# Replacements in a nanobody against an AlpA family phage regulatory protein

Target, an AlpA family phage regulatory protein from Burkholderiales: MTAIISQYMRRQLVAYELGISRHTLARMLKVDATFPRFFEITPGIAVIARADFDHWLRTKRLAALSATR

Starting nanobody, numbered sequentially along the chain: QVQLVESGGGLVQAGGSLRLSCTASGRTSSILDMAWFRQAPGKEREFLATVNWESGTPYYMDSVKGRFTISRDKGKNTVYLQMDSLKPEDTAVYYCTALADDGGLKPYWGQGTQVTVSS

A model of the two together, with the target as the first chain:
């Protein structure tokens, strides 16, 4: 059976997938302007698209390749 | 696996322009991003820019923002780096990279193309 993967991510899921607390995520969002902006998909529910989250992660990985041989 | 071939390097005078190309072959359907790096003699490899393969969305490092433009043509399996206002400090070997989903995210590298900017 194929696992169901959310196409939109709330802050709790974002923190879970990064392996950090929601408190740490909140601090990160204040300092990293490159992270995708949350938007309300309906009043009271803020999300980002998984595609945008995944893209952001890959740009971080590419930047890290500058320090490797 | 993915194979990458760069072209378009050469000698250019300061203030000039060059357009680099990198054509991908093999399992190109697995490509998620294409990117450009460079390495000058005696320096560490430097990340310059990347483009999301599906959307075409670019990202640039501050060192080249405003002077270099990355783009892609999915029909030709090709990524480009348009380099304008070139400076002698841009002299380096330029490398194309593909980040692909090949049993996990895996970088593939081209052999590099030399760019030399004379004053």
């Amino acid at each position: 059976m194929t696992a169901i993967i959310s196409q939109y991510m709330r802050r709790q899921l974002v923190a879970y997938e990064l392996g950090i607390s929601r408190h740490t995520l909140a601090r990160m969002l204040k300092v990293d302007a490159t992270f995708p902006r949350f938007f309300e998909i309906t009043p009271g529910i803020a999300v980002i698209a998984r595609a945008d989250f995944d893209h952001w992660l890959r740009t971080k990985r590419l930047a890290a390749l500058s320090a490797t041989r | 696996q993915v194979q990458l071939v760069e072209s378009g390097g050469g000698l250019v005078q300061a203030g000039g322009s060059l357009r680099l190309s990198c054509t991908a072959s093999g399992r190109t359907s697995s490509i998620l991003d294409m990117a450009w790096f460079r390495q000058a003699p005696g320096k560490e490899r430097e990340f310059l820019a990347t483009v999301n393969w599906e959307s075409g969305t670019p990202y640039y490092m501050d060192s080249v923002k405003g002077r270099f433009t990355i783009s892609r043509d999915k029909g030709k399996n090709t990524v480009y780096l348009q380099m304008d206002s070139l400076k002698p400090e841009d002299t380096a070997v330029y490398y194309c990279t593909a980040l692909a989903d090949d049993g996990g995210l895996k970088p593939y590298w081209g052999q590099g193309t030399q760019v030399t900017v004379s004053s």

All structures and binding changes here are computed predictions, not measurements.

## L to M at position 32, D to N at position 33

Problem. In the binder's CDR1, L32 and D33 both touch target R58, and D33 forms a salt bridge with it. Do these replacements reduce predicted affinity?

Solution. Yes, predicted affinity drops sharply, and the starting design remains the parent. No reliable pose emerges. Neutral N cannot keep the salt bridge, a plausible cost, though M32 may contribute.

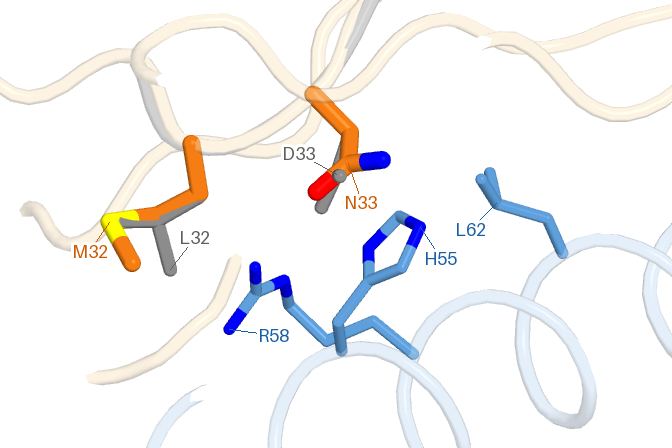
L to M at position 32 and D to N at position 33 near target H55, R58 and L62, with old side chains gray, new ones orange and target residues blue. Each close-up shows one of several predicted models, with close polar atoms joined by dashes; the text follows the consensus of the predictions, so the two can differ.

## L to I at position 32, E to S at position 54

Problem. Binder L32 rests against target R58, while E54 in CDR2 has no consistent partner. Does this pair help or harm binding?

Solution. It harms predicted binding. The mutant cannot be placed with confidence, so contacts do not explain the loss.

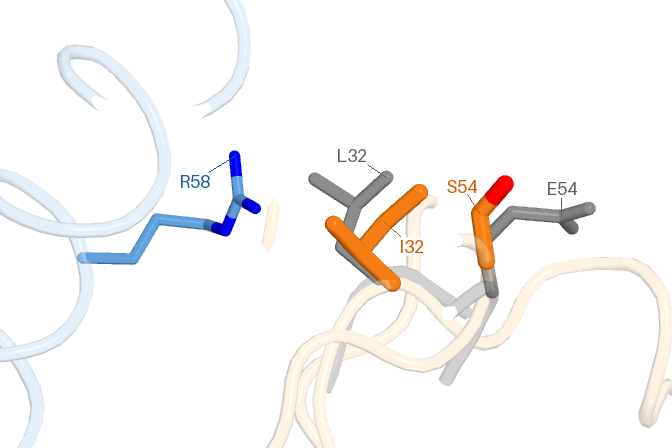
L to I at position 32 and E to S at position 54, with target R58.

## A to G at position 35, L to P at position 99

Problem. Binder A35 in CDR1 touches target L62, and L99 in CDR3 touches target R58 and L62. Does this mutant hold the target more firmly than the parent?

Solution. No, it is predicted to hold far less firmly, and its pose is uncertain. Both replacements remove nonpolar surface and alter backbone flexibility, which may disturb the fit around target L62.

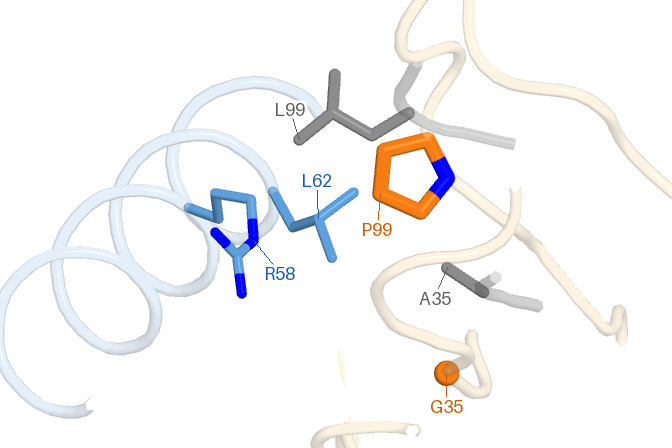
A to G at position 35 and L to P at position 99, with target R58 and L62.

## D to S at position 33, L to Y at position 105

Problem. Binder D33 pairs with target R58. L105 in CDR3 lies against target R58 and R61, its backbone hydrogen bonding to the latter. Is the mutant a stronger or weaker candidate?

Solution. Much weaker, the prediction suggests, with no settled pose. S gives up a negative charge and Y may crowd the two arginines; either could be responsible.

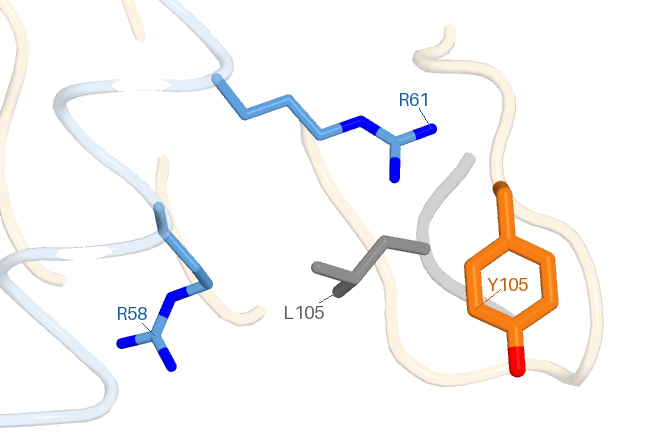
L to Y at position 105, overlaid on the parent's pose, with target R58 and R61.

## L to E at position 32, T to Y at position 50

Problem. Binder L32 contacts target R58, and T50 in CDR2 sits against target T59 and L62. Are these replacements expected to enhance or reduce affinity?

Solution. They are expected to reduce it, and the binding geometry is unclear. E might attract target R58, but the large Y ring may not fit where a small T meets the helix.

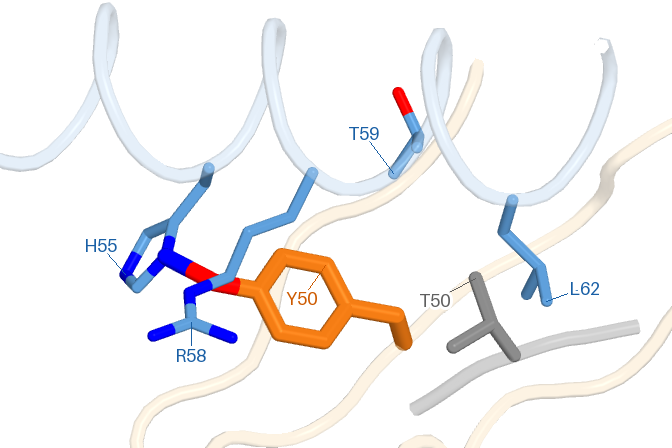
T to Y at position 50, with target H55, R58, T59 and L62.

## N to E at position 52, Y to T at position 59

Problem. In the binder's CDR2, N52 touches target H55 and Y59 touches target T59. Does this mutant outperform the parent at binding?

Solution. No, they are predicted to perform alike, and the parent stays. Binder E52 gains a salt bridge to target R58, while the new T only grazes target H55. Binder L99 takes over from L105 in packing against target R61, and binder R45 loses its hydrogen bonds to target T68. Gains and losses may cancel.

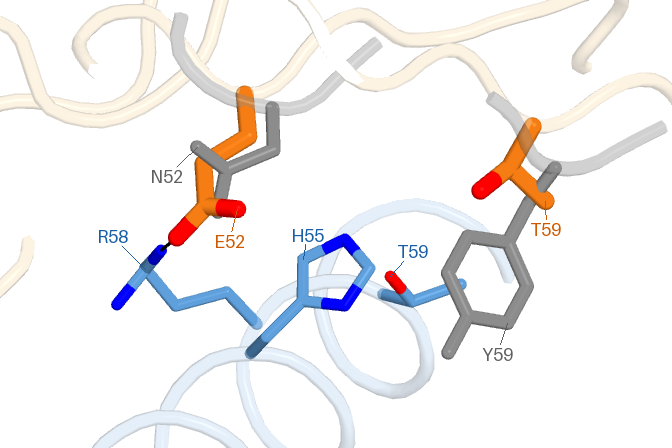
N to E at position 52 and Y to T at position 59, with target H55, R58 and T59.

## D to K at position 33, L to W at position 105

Problem. Binder D33 forms a salt bridge with target R58, and binder L105 contacts target R58 and R61. Does this pair lower affinity?

Solution. Yes, computed affinity falls steeply, and no dependable pose is found. K would put a positive charge beside target R58, probably repelling it, and W may be too bulky.

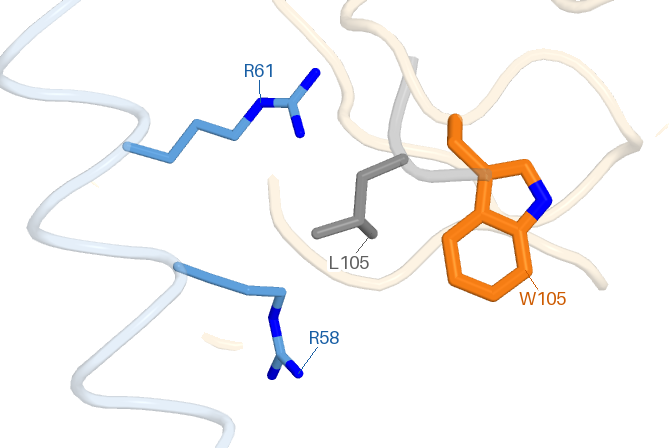
L to W at position 105, overlaid on the parent's pose, with target R58 and R61.

## L to V at position 32, N to I at position 52

Problem. Binder L32 meets target R58, and binder N52 meets target H55. Put plainly, do these replacements help or harm?

Solution. They greatly harm predicted binding and leave the pose unresolved. Since E was tolerated at position 52, that site may prefer a polar side chain, although the shorter V32 could also matter.

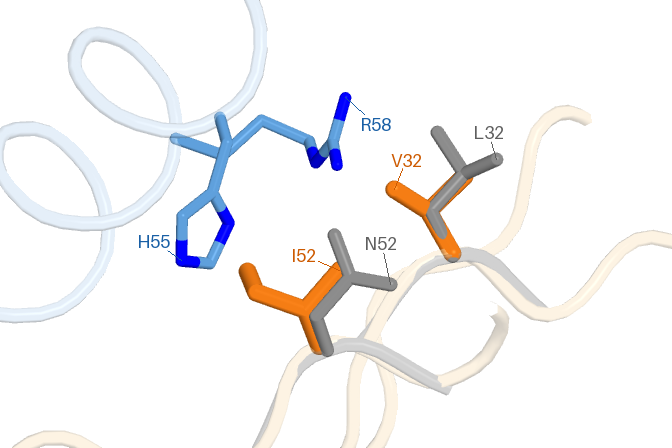
L to V at position 32 and N to I at position 52, overlaid on the parent's pose, with target H55 and R58.

## E to S at position 54, P to D at position 107

Problem. Binder E54 makes no lasting contact, and P107 in CDR3 leans on target L65. Is the target bound more firmly after these replacements?

Solution. Yes, far more firmly in the prediction, and this mutant becomes the parent. The pose shifts, with binder D107 forming salt bridges to target R58 and R61. Binder D33 and T50 now touch target H55, and binder N52 hydrogen bonds to target D52. Binder L32, A35 and F37 lose their contacts with target R58, L62 and L65, respectively.

Binder S54 still has no steady partner, so an acid meeting two arginines is the likelier explanation, though neither replacement is tested alone.

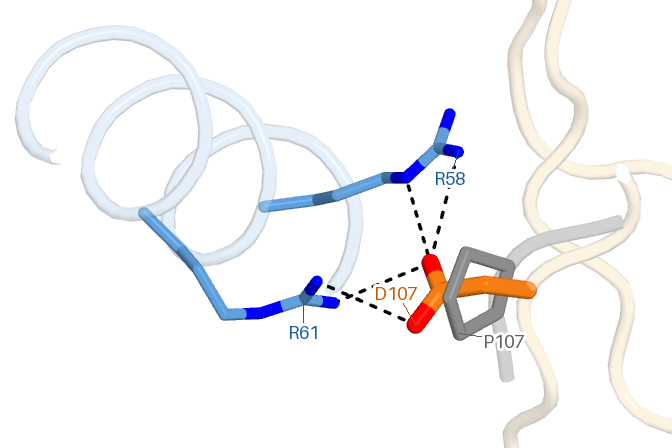
P to D at position 107, with target R58 and R61 and the parent overlaid on the mutant's pose.

## Y to N at position 59, T to N at position 97

Problem. Binder Y59 now touches target T34 and T59, while T97 in CDR3 packs against target R58 and hydrogen bonds to it. Would this mutant be a stronger or weaker binder?

Solution. Far weaker, by prediction, with no trustworthy pose. Losing the Y ring was tolerated in the earlier pose, so either it matters more now or N97 fits poorly against target R58.

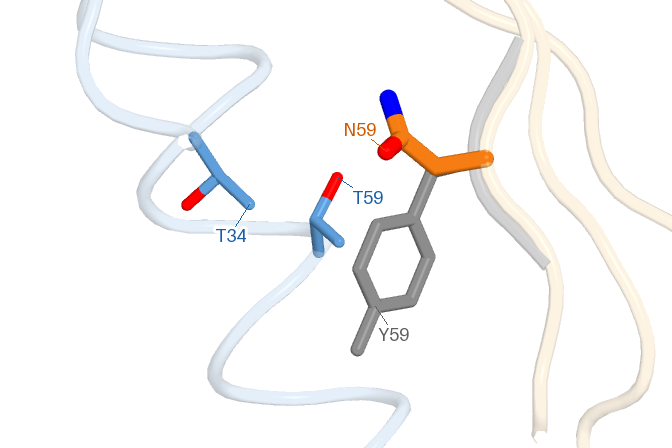
Y to N at position 59, overlaid on the parent's pose, with target T34 and T59.

## N to S at position 52, D to T at position 107

Problem. Binder N52 hydrogen bonds to target D52 and touches target H55. Binder D107 bridges target R58 and R61. Should affinity rise or fall?

Solution. It is expected to fall greatly. Binder S52 keeps only the contact with target H55, and binder T107 merely brushes target L65. The pose shifts, restoring some starting contacts, such as binder L32 on target R58, while binder D33 and T50 stop packing against target H55. The two lost salt bridges probably anchored the parent's pose.

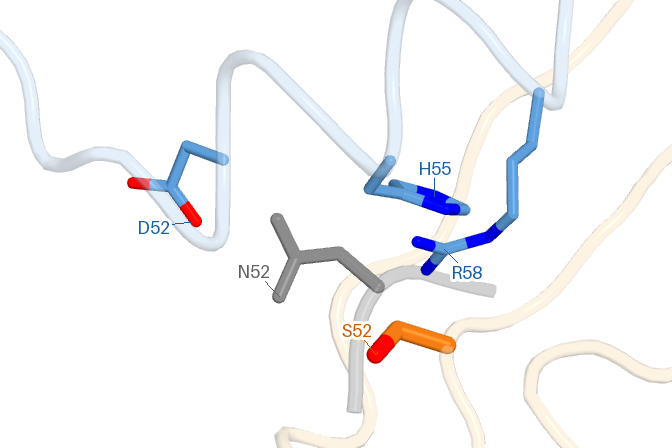
N to S at position 52, with target D52, H55 and R58.

## N to S at position 52, D to S at position 107

Problem. The parent's N52 engages target D52 and H55, and its D107 pairs with target R58 and R61. Does S at both sites outperform the parent?

Solution. No, it badly underperforms in the model, and its placement is uncertain. Like T, S carries no charge to offer the arginines, again suggesting that position 107 needs an acid.

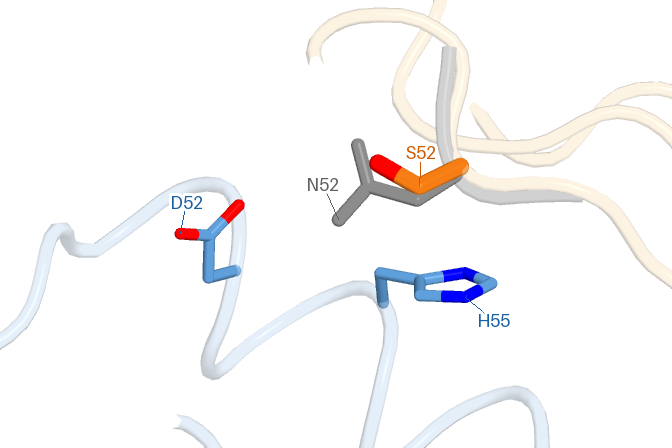
N to S at position 52, overlaid on the parent's pose, with target D52 and H55.

## T to S at position 50, N to S at position 52

Problem. Binder T50 lies against target H55 and T59, and binder N52 reaches target D52 and H55. Does shortening both reduce affinity?

Solution. Yes, predicted affinity decreases. Binder S50 trades its packing for a hydrogen bond to target T59, and binder S52 touches target H55 but misses target D52. The loss is milder than when S52 accompanies a replacement of D107, which supports a major role for that acid.

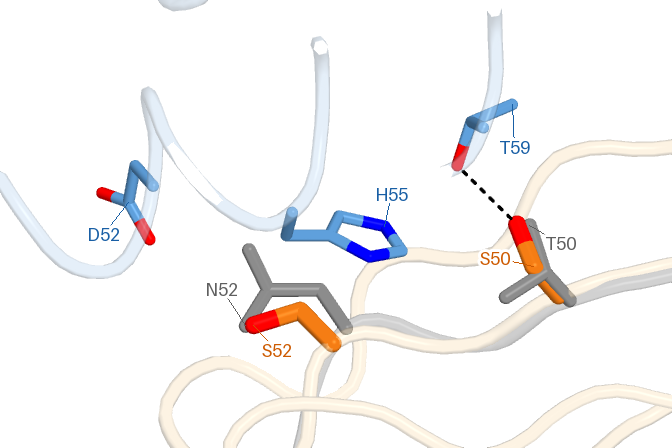
T to S at position 50 and N to S at position 52, with target D52, H55 and T59.

## L to Q at position 32, D to E at position 33

Problem. Binder L32 touches target A51. Binder D33 contacts target H55 and R58, through a hydrogen bond and a salt bridge, respectively. Do these replacements help or hurt?

Solution. They severely hurt predicted binding, and no clear pose results. E keeps the charge, so its extra length may spoil the geometry, or polar Q may suit target A51 poorly.

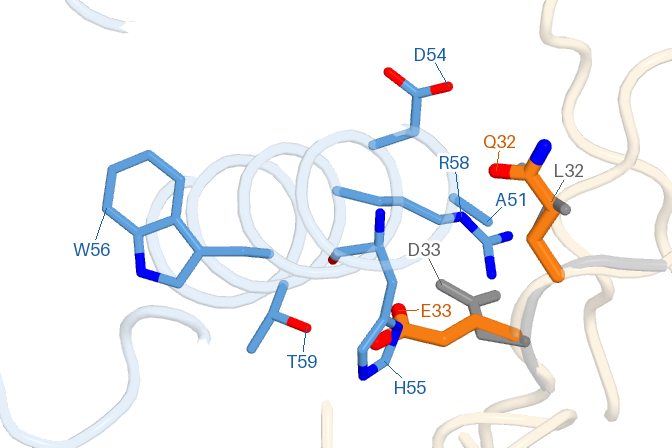
L to Q at position 32 and D to E at position 33, overlaid on the parent's pose, with target A51, D54, H55 and R58.

## L to I at position 32, D to N at position 101

Problem. Binder L32 rests on target A51, and D101 in CDR3 has no regular contact. Does this mutant grip the target more firmly than the parent?

Solution. Yes, modelled binding is firmer, and this mutant becomes the parent. Binder I32 touches target A51, D54 and H55, while binder N101 has no steady partner. The branching of I may suit the shifted pose, which could explain why I32 was part of a losing pair on the starting design. Removing the charge at position 101 may also contribute.

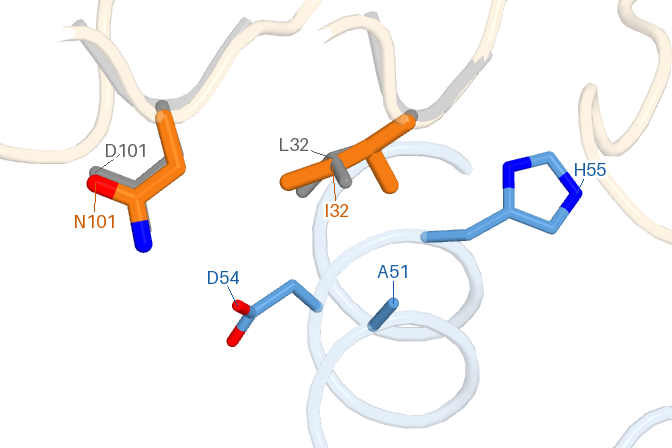
L to I at position 32 and D to N at position 101, with target A51, D54 and H55.

## I to F at position 32, D to Y at position 107

Problem. Binder I32 nestles against target A51, D54 and H55, and binder D107 pairs with target R58 and R61. Do two aromatic rings make a stronger or weaker candidate?

Solution. A much weaker one is predicted, without a convincing pose. Y cannot form the salt bridges, and F may be too large for its site.

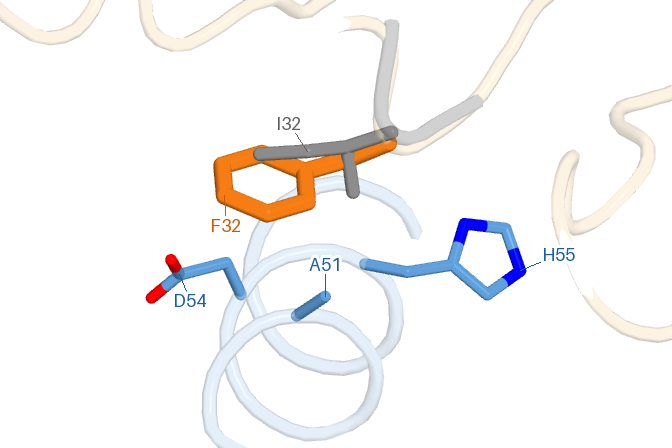
I to F at position 32, overlaid on the parent's pose, with target A51, D54 and H55.

## Y to I at position 59, L to R at position 99

Problem. Binder Y59 touches target T59, and binder L99 lies across target D54 and R58. Is this pair expected to enhance or reduce affinity?

Solution. It is expected to reduce affinity greatly, and the pose is in doubt. R might pair with target D54, but repulsion from target R58 and R61 could outweigh that. I may also pack less well than Y.

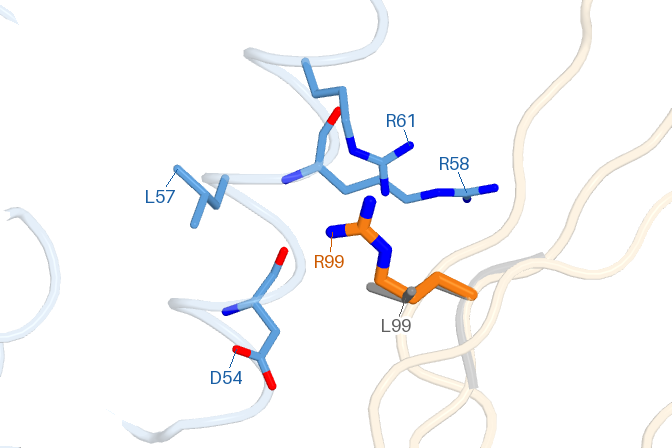
L to R at position 99, overlaid on the parent's pose, with target D54, L57, R58 and R61.

## What this target wants from a binder

The best design carries L to I at position 32, E to S at position 54, D to N at position 101 and P to D at position 107. It is predicted to bind far better than the start, with moderate confidence in the modelled interface.

Final sequence: QVQLVESGGGLVQAGGSLRLSCTASGRTSSIIDMAWFRQAPGKEREFLATVNWSSGTPYYMDSVKGRFTISRDKGKNTVYLQMDSLKPEDTAVYYCTALANDGGLKDYWGQGTQVTVSS

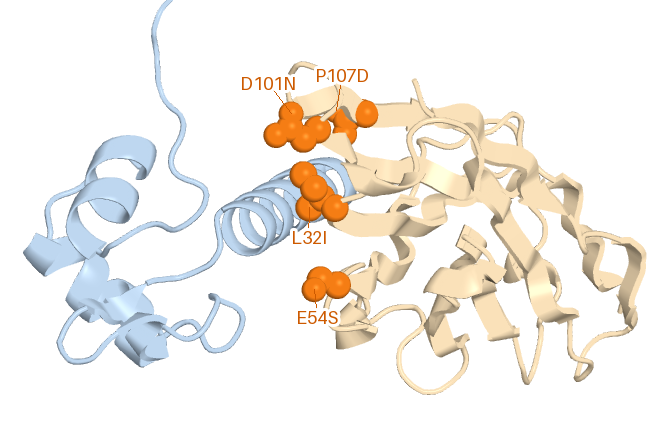
The final complex, with the target pale blue, the binder pale orange and side chains that differ from the start as orange spheres.

The predictions favor short acids facing the target's arginines: binder D33 against target R58, and binder D107 against target R58 and R61. Binder T97 adds a hydrogen bond to target R58, and binder N52 makes one to target D52.

Around these polar contacts, they favor medium-sized nonpolar side chains, with binder I32 on target A51, D54 and H55, and binder L99 and L105 beside target D54. Binder T50 and Y59 cover target T59, while the binder's unchanged framework residues F37, F47 and M61 cover target L62 and A63.

They disfavor losing either acid, adding positive charge at binder position 33 or 99, placing large rings at 32, 50 or 105, and shortening 50 and 52 together. Because every mutant carries two replacements, each preference at a single position remains an inference.